# A nanobody against Chlamydia caviae demethylmenaquinone methyltransferase

The starting design is a 119-residue nanobody that lies across a loop and the neighbouring strands of demethylmenaquinone methyltransferase from Chlamydia caviae. All structures and binding effects here are inferred by computation, not observed.

Target: MQLSTNKPDLQEMFDSLAPKYDRINSILSLGMHHLWNRKFSKMLGKSECLLDLCSGTGKVAYRYIHDYPKSQAILVDFSSNMLAIAKQRYPKAPFTFIEGDIAQLPIDQESHTLAAISYGLRNLPDRKNALNEIHRILKPNGCLGILELTSPSDNHPMYLAHRLYLKFLVPLIGRLCSKNKQAYHYLAESIKNLPKDDYLEQLFKDAQFQISKKRKFAFGAATIWILQKI

Starting binder: DVQLVESGGGLVQAGGSLRLSCAASGFTFSKKAMYWGRQAPGKGREWVSGISDTGGRTAYASSVKGRFTISRDNAKNTLYLQMNNLKPEDTALYYCAKLTGADSDFFYWGQGTQVTVSS

Computed backbone of the complex, before any changes:
């Protein structure tokens, strides 16, 4: 389920991953994550500000600003190297960067209408507390968008194709990451621990979110949810 | 009207310390998260630190983590930034701020206090 239960170890791991993070996520997404990011941005809808949680290198936030040019974004990540890459890559974007743990943010309750997590929820050591913190920060009827890599259903034909992709392509790609043991370890653990959407949906309900919209891609390998604060 | 008035800046030698204060009025300070930002000459404004309404949640930019400490006194409506082991790259105009929520600007900033660190 998680790559590490120790916050400092996880932070150090993602700091070391930062230079290769986008390439690793492209491998995990079968190269389709750009398409899913576009759909996610459209499904999030217009807002004055996006609170981008686990923002990484900022690709989703930048896509959102591209689609809604009058918007701003607050990018939150506990990896300083990820935020530094985002700042360097998008120096003129209307971004504010906060280094922090999304389970414990210094952000006022009921202060935002729209938050998003893309490709980060599966890696959080305490998903329940993170979702509760997001619930606190959102205004009544505020929305949380989630885009995540998920495990396809066992009874779907694409499950076998997805397994074959992982079996044959990932060892080859692991040789490309051999200089960075943490990048290879992250890739291997992410493959083993892809969450099922039913598990995540129970977490959302337990955190008092209502599922407003759901879209599955690549036969369940990726899922977008739009959640509404109850 | 909201007012944020920073003080405590000045000239200090590298390795030294300063404590900044921000007097807040015009809103319920004890119910609002507060922030410090800074702007070096010729550069954009950057976020430095934040603290929750009760003080139980804090966050820092990596460039200052371990050297700076944010704190607040809700009885005095005052925000603080203790800055230790100062470096010349910390030279900037330091601002205190709060989130506005519904306004087009997401931060309301004070006028700032100058910190200059000499080598």
């Amino acid at each position: 389920m998680q790559l590490s239960t120790n916050k400092p170890d996880l932070q150090e791991m993602f700091d070391s991953l930062a230079p290769k993070y986008d390439r690793i996520n492209s491998i995990l997404s079968l190269g389709m994550h750009h398409l899913w990011n576009r759909k996610f941005s459209k499904m999030l809808g217009k807002s004055e500000c996006l609170l981008d949680l686990c923002s990484g290198t900022g690709k989703v936030a930048y896509r959102y600003i591209h689609d809604y040019p009058k918007s701003q974004a607050i990018l939150v990540d506990f990896s300083s190297n990820m935020l530094a890459i985002a700042k360097q890559r998008y120096p003129k974007a209307p971004f504010t960067f906060i280094e922090g743990d999304i389970a414990q943010l210094p952000i006022d309750q009921e202060s935002h209408t729209l938050a998003a997590i893309s490709y980060g929820l599966r890696n959080l050591p305490d998903r329940k507390n993170a979702l509760n913190e997001i619930h606190r920060i959102l205004k009544p009827n505020g929305c949380l968008g989630i885009l995540e890599l998920t495990s396809p259903s066992d009874n779907h034909p694409m499950y076998l194709a997805h397994r074959l992709y992982l079996k044959f392509l990932v060892p080859l790609i692991g040789r490309l990451c051999s200089k960075n043991k943490q990048a290879y370890h992250y890739l291997a653990e992410s493959i083993k621990n892809l969450p099922k959407d039913d598990y995540l949906e129970q977490l959302f309900k337990d955190a008092q979110f209502q599922i407003s919209k759901k879209r599955k891609f690549a036969f369940g390998a990726a899922t977008i949810w739009i959640l509404q604060k109850i | 009207d909201v007012q944020l008035v920073e003080s405590g800046g000045g000239l200090v030698q590298a390795g030294g310390s300063l404590r900044l204060s921000c007097a807040a009025s015009g809103f319920t300070f004890s119910k609002k998260a507060m922030y410090w930002g800074r702007q070096a000459p010729g550069k954009g404004r950057e976020w430095v630190s934040g603290i929750s309404d009760t003080g139980g949640r804090t966050a820092y930019a990596s460039s200052v983590k371990g050297r700076f400490t944010i704190s607040r006194d809700n009885a005095k409506n005052t925000l603080y930034l203790q800055m230790n082991n100062l470096k010349p790259e910390d030279t900037a105009l330091y601002y205190c701020a709060k989130l506005t929520g519904a306004d087009s600007d997401f931060f309301y900033w004070g006028q700032g206090t100058q910190v200059t660190v000499s080598s």

Numbering is sequential along each chain, without an antibody scheme. The binder's Ala33 and Tyr35 in CDR1, with Gly56, Arg57 and Ala59 in CDR2, hold the target loop from Gln104 to Asp108. Its Phe106 and Phe107 in CDR3 and framework Trp47 rest on the strands.

## Around the target loop

The first variant combines Lys32Arg and Leu99Gln, whose original side chains only graze target Asp108 and His112, respectively. Against the start, it is predicted to be far stronger. Arg32 stays peripheral, while Gln99 lies against target Asp108 and hydrogen-bonds to its backbone and to Ser111. An amide plausibly suits this polar spot, though neither replacement is tested alone. This variant becomes the parent, the design on which subsequent variants are built.

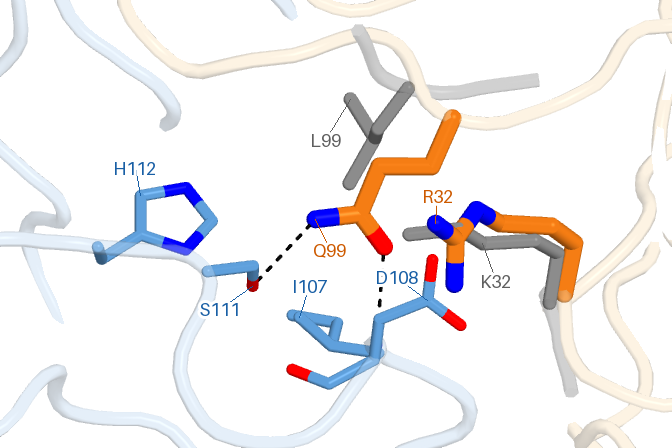
Leu99Gln and Lys32Arg by target Asp108, Ser111 and His112, with old side chains gray, new ones orange and target residues blue. Only one of the repeated predictions is pictured each time, with dashes for its possible hydrogen bonds; the text goes by what most predictions agree on, which may be fewer bonds.

Arg32Tyr, Gly50Met, Arg57Tyr and Gln99Thr come together. Binder Gly50 skims target Pro106, while Arg57 covers the loop and pairs with target Glu133. In a phrase, the prediction is far worse. No reliable pose emerges, perhaps because a salt bridge and the glutamine's hydrogen bonds are jeopardized at once.

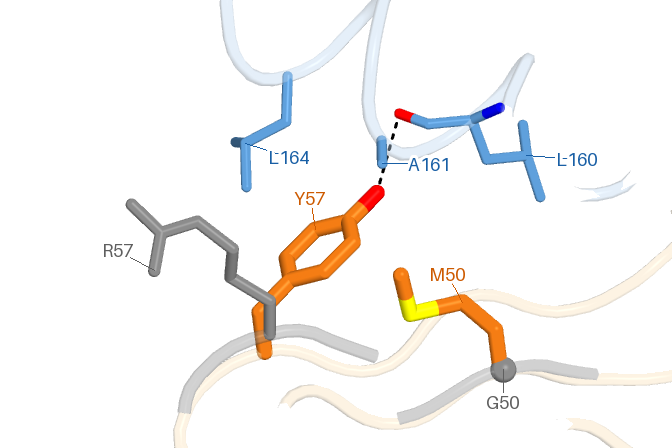
Arg57Tyr and Gly50Met, parent superposed, with target Leu160, Ala161 and Leu164.

## CDR3 on the strands, CDR1 on the loop

Ala102Pro and Phe106Asn replace an alanine close to target Glu48 and Lys139 and a ring seated on target Ile74, Ile98 and His112. In the model, they render the binder far less sticky. Its placement becomes uncertain, and lost hydrophobic packing may contribute.

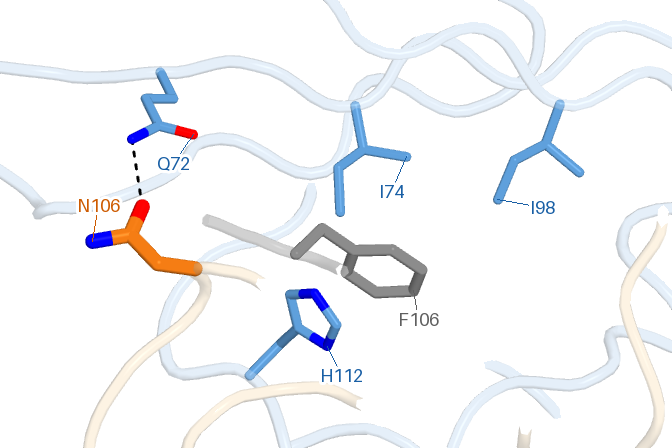
Phe106Asn with target Gln72, Ile74, Ile98 and His112.

The same pair is now joined by Ala33Tyr and Asp105Ala. Binder Ala33 touches target Ile107 and bonds through its backbone to Asp108; binder Asp105 brushes target Gln72. Under all four, predicted affinity holds about steady. The pose shifts: Tyr33 spreads over the loop, Pro102 meets target Ser111, and Ala105 and Asn106 hydrogen-bond to target Gln72. These contacts may offset the missing phenylalanine, but the parent is retained.

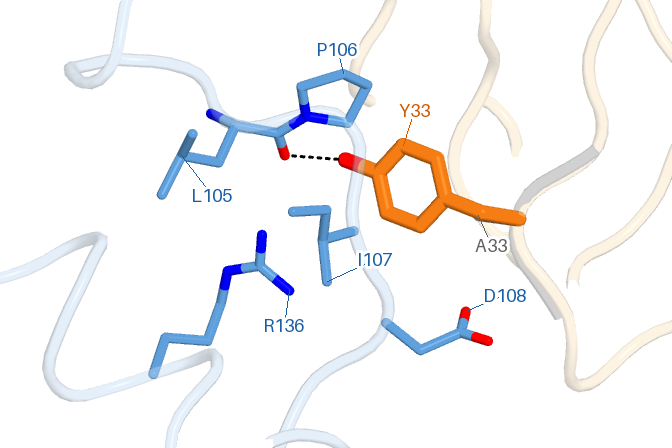
Ala33Tyr with target Leu105 through Asp108 and Arg136.

Ala33Tyr next accompanies Gly50Leu, Ser52Tyr and Asp105Asn; binder Gly50 and Ser52 both lie at the margin of target Pro106. This variant's computed affinity sinks far below the parent's. It finds no convincing pose, possibly because three enlarged side chains crowd the loop.

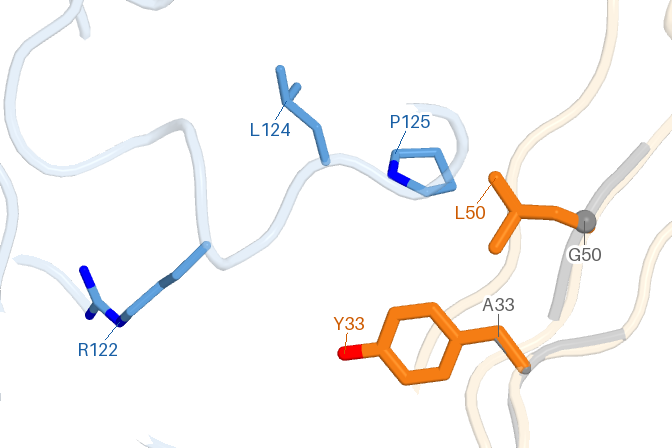
Ala33Tyr and Gly50Leu, parent superposed, with target Arg122, Leu124 and Pro125.

Ala33Glu and Phe106Tyr alter the alanine on target Ile107 and the ring on the strands. Together they severely compromise predicted affinity, leaving the pose unresolved. An acid near target Asp108 or a hydroxyl on the hydrophobic patch could be responsible.

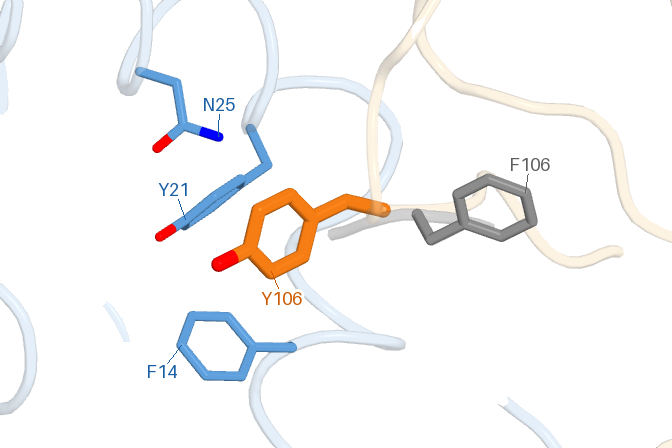
Phe106Tyr, parent superposed, with target Phe14, Tyr21 and Asn25.

Gln99Met, Gly101Asn, Asp103Gly and Phe106Tyr change the loop-bonded glutamine, the ring and two residues with little or no contact. Against the parent, the prediction is weaker. Met99 touches target Ile107 without the glutamine's hydrogen bonds, and Tyr106 moves to target Glu48, Cys49 and Gln72. Either change may outweigh a new salt bridge from Arg32 to target Asp108.

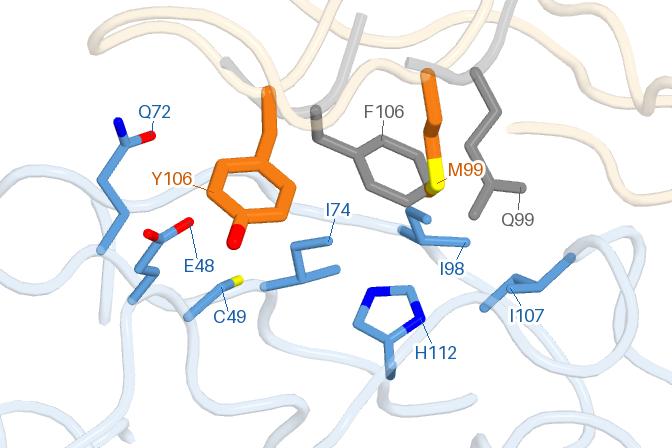
Phe106Tyr and Gln99Met with target Glu48, Cys49, Gln72 and Ile107.

## CDR2 and the loop's other partners

Gly56Leu adds a side chain where the binder just reaches target Gln104. In a word, the prediction is neutral, and the parent stays. Leu56 bonds to that glutamine through its backbone, suggesting that the side chain matters little.

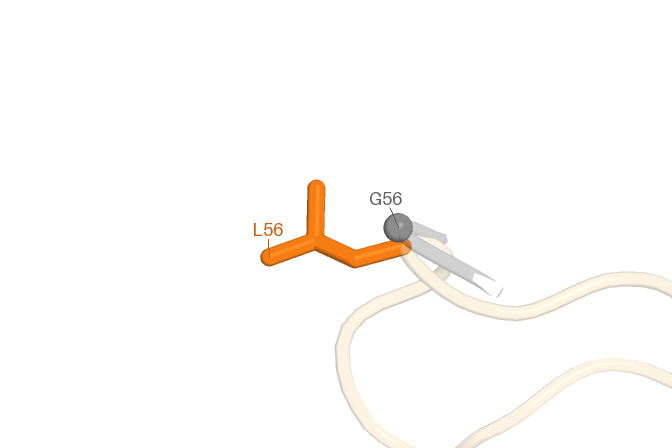
Gly56Leu, with no target residue near enough to draw.

Ala33Ser, Gly56Asp, Gln99Lys and Thr100Gly alter both hydrogen-bond partners of target Asp108, the marginal glycine and a threonine without steady contact. They render the modelled binder far less sticky. Ser33 adds bonds to target Asp108, but Lys99 merely rests on target Ser111, and Arg57 no longer lies against target Glu133. Losing the glutamine's bonds is one possible cause.

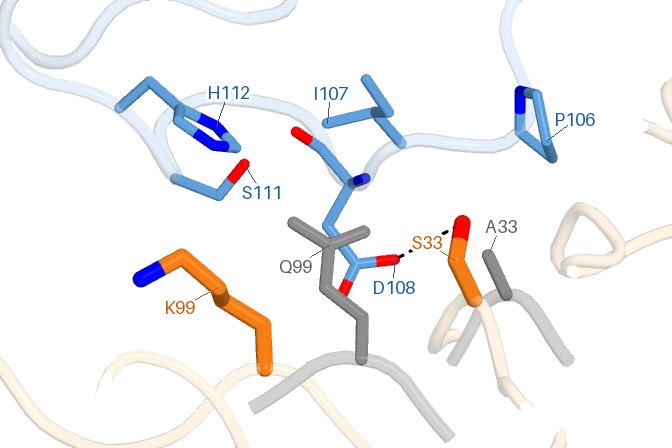
Ala33Ser and Gln99Lys with target Pro106 through Asp108, Ser111 and His112.

Ala33Glu alone replaces the methyl group on target Ile107. Under it, predicted affinity goes down sharply, and no dependable pose remains. A longer, negative side chain probably fits poorly beside target Asp108.

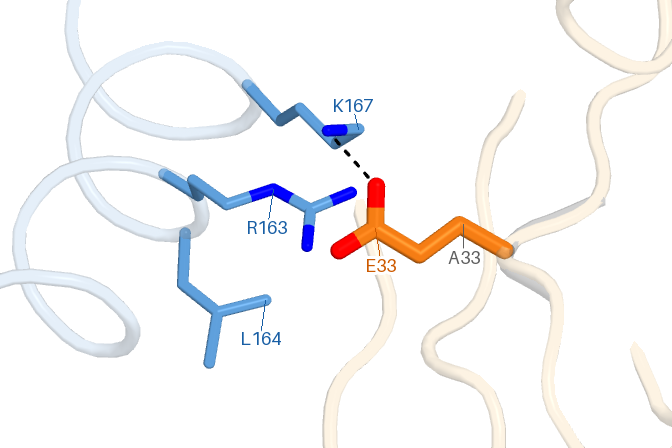
Ala33Glu, parent superposed, with target Arg163, Leu164 and Lys167.

Tyr35Ala, Arg57Gln, Ala102His and Ser104Glu follow. Alongside the loop-covering Arg57, binder Tyr35 bonds to the backbone of target Pro106, while the backbone of binder Ser104 bonds to target Gln72. This variant's expected affinity falls far below the parent's. Its position is undefined, plausibly because two supports for the loop vanish together.

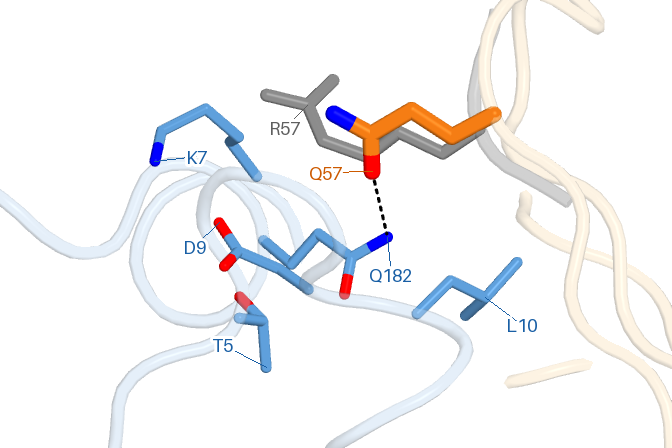
Arg57Gln, parent superposed, with target Thr5, Lys7, Asp9, Leu10 and Gln182.

Ala33Tyr by itself puts a ring where alanine meets target Ile107. The replacement greatly compromises computed affinity. Tyr33 covers target Pro106 through Asp108 and bonds to Arg136, but the binder shifts and its Arg57 leaves the loop. Bulk here seems to cost existing contacts, a loss that the earlier companions Ala102Pro, Asp105Ala and Phe106Asn apparently offset.

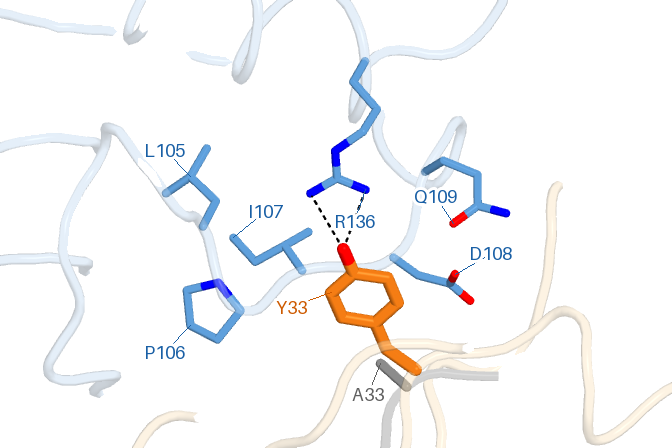
Ala33Tyr with target Leu105 through Gln109 and Arg136.

Ile51Tyr enlarges a residue that scarcely reaches target Pro106. Against the parent, predicted binding is far weaker. Tyr51 gains no contact, while Arg57 loses target Leu105 and Pro106, and binder Asp53 approaches the like charge of target Asp108. The harm is probably indirect, through a rearranged CDR2.

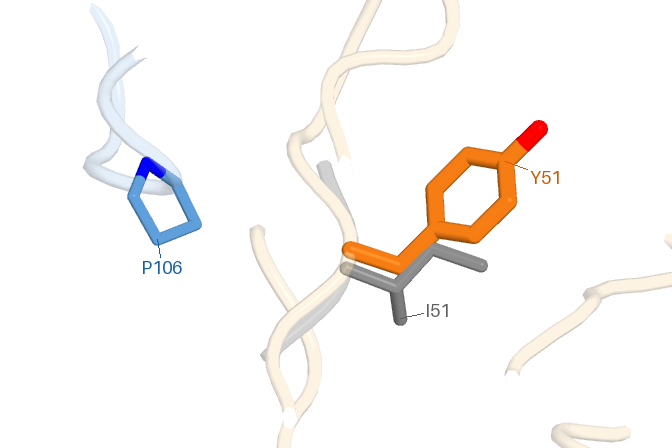
Ile51Tyr with target Pro106.

Ala59Tyr replaces a methyl group lying directly on target Pro106. Summed up briefly, the prediction is much worse. Tyr59 keeps that contact and bonds to the backbone of target Gln104, but the pose moves, and Arg57 loses its packing against target Leu105, Pro106 and Glu133. The ring likely competes with the arginine for room.

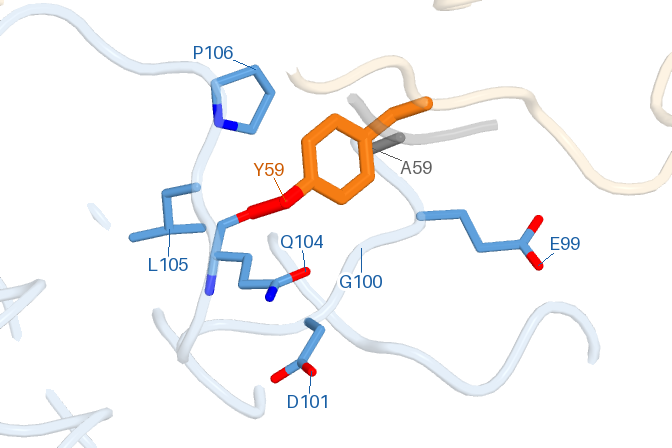
Ala59Tyr with target Glu99 through Asp101 and Gln104 through Pro106.

## Target Asp108 and the rim

Ala33Ser alone adds a hydroxyl to the side chain on target Ile107. In the model, it renders the binder slightly stickier, and this variant becomes the parent. Ser33 keeps the backbone bond to target Asp108 and adds side-chain bonds to that aspartate and the backbone of target Pro106. Binder Arg32 also pairs with the aspartate. Serine seems small enough to bond here without displacing its neighbours.

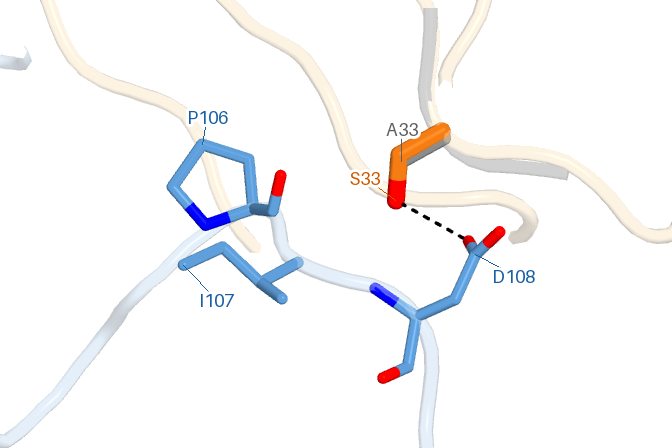
Ala33Ser with target Pro106, Ile107 and Asp108.

Gly101Asn and Ala102Arg change two residues with no lasting contact in this parent. Under them, predicted affinity stays about level, and neither is kept. Arg102 reaches target Cys49 and Ser111 through Thr113, but nears the positive charge of target Lys139, while Arg32 loses its salt bridge. Gains and losses may cancel.

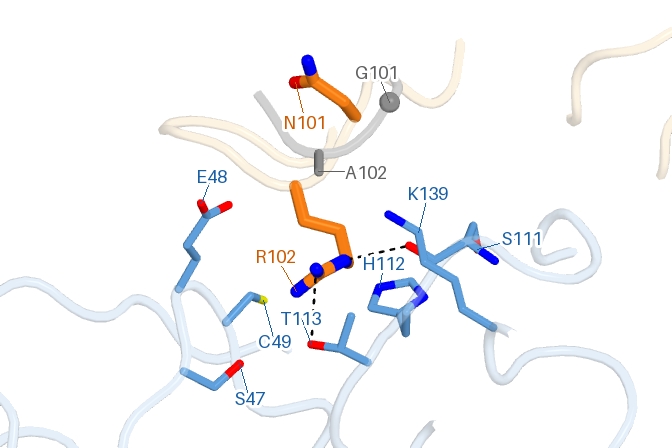
Ala102Arg and Gly101Asn with target Cys49, Ser111 through Thr113 and Lys139.

Gln99Arg and Asp105His replace the glutamine bonded to target Asp108 and Ser111 and the aspartate bordering target Gln72. This variant's computed affinity drops far below the parent's, with no trustworthy pose. Arginine may be too long to reproduce the amide's bonds, although the histidine could also contribute.

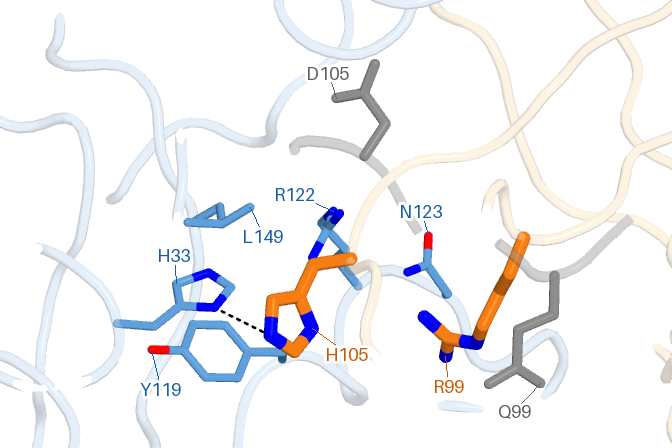
Gln99Arg and Asp105His, parent superposed, with target His33, Tyr119, Arg122, Asn123 and Leu149.

Gly56Asp, Thr58Ile, Thr100Ser and Gly101Asn affect outlying positions, of which only Thr58 even brushes the target, at Gln104. The replacements slightly boost predicted affinity and are carried forward. Asp56 now skims target Gln104 and the others make no steady contact, so the contacts do not explain the gain.

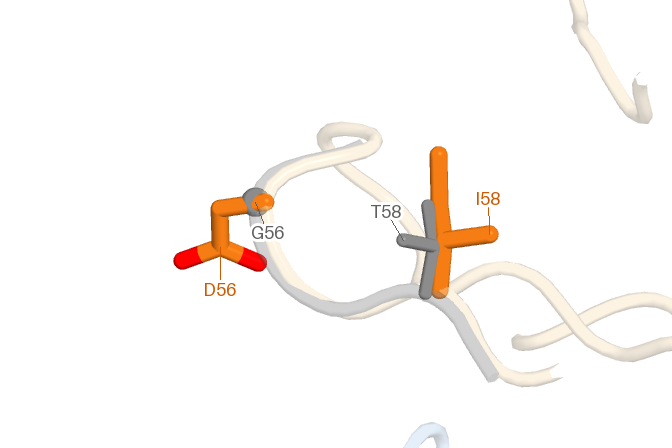
Gly56Asp and Thr58Ile, with no target residue near enough to draw.

Ser33Val exchanges the hydroxyl bonded to target Asp108 for a branched hydrophobic group. Against the parent, the prediction is weaker. Val33 lies against target Pro106 through Asp108 and keeps only the backbone bond, while binder Ser104 loses its bond to target Gln72. Extra packing apparently does not repay the lost hydrogen bonds.

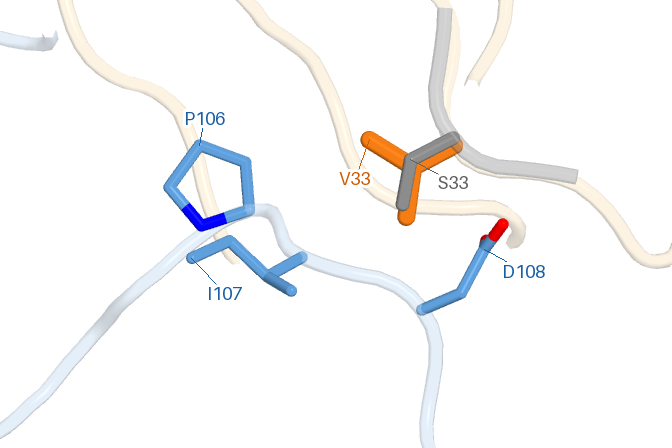
Ser33Val with target Pro106, Ile107 and Asp108.

## The whole interface

The best design carries Lys32Arg, Ala33Ser, Gly56Asp, Thr58Ile, Leu99Gln, Thr100Ser and Gly101Asn. It is predicted to bind far better than the start, with a confidently modelled interface.

Final binder: DVQLVESGGGLVQAGGSLRLSCAASGFTFSKRSMYWGRQAPGKGREWVSGISDTGDRIAYASSVKGRFTISRDNAKNTLYLQMNNLKPEDTALYYCAKQSNADSDFFYWGQGTQVTVSS

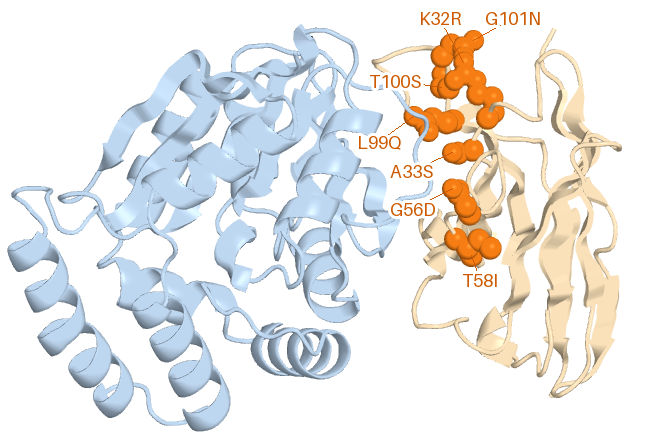
The final complex, with the target pale blue, the binder pale orange and side chains that differ from the start as orange spheres.

The predictions favor closely fitted polar partners around target Asp108: a small hydrogen-bonding serine at binder position 33, and the jointly introduced Arg32 and Gln99, which supply a salt bridge and hydrogen bonds. Around target Pro106, they favor keeping binder Tyr35, a small Ala59 and the long, positive Arg57 that reaches target Glu133. On the strands, the favored design keeps aromatic residues at binder positions 47, 106 and 107, although only 106 is varied, and never alone.

The predictions argue against glutamate or valine at binder position 33, and against a lone tyrosine replacement at 33, 51 or 59, each of which loosens Arg57 from the loop. Every variant that replaces Gln99 also fares worse, though always with other changes present. Rim positions 56 and 101 appear more permissive. Overall, the models favor new contacts that leave the existing hold on the target loop in place.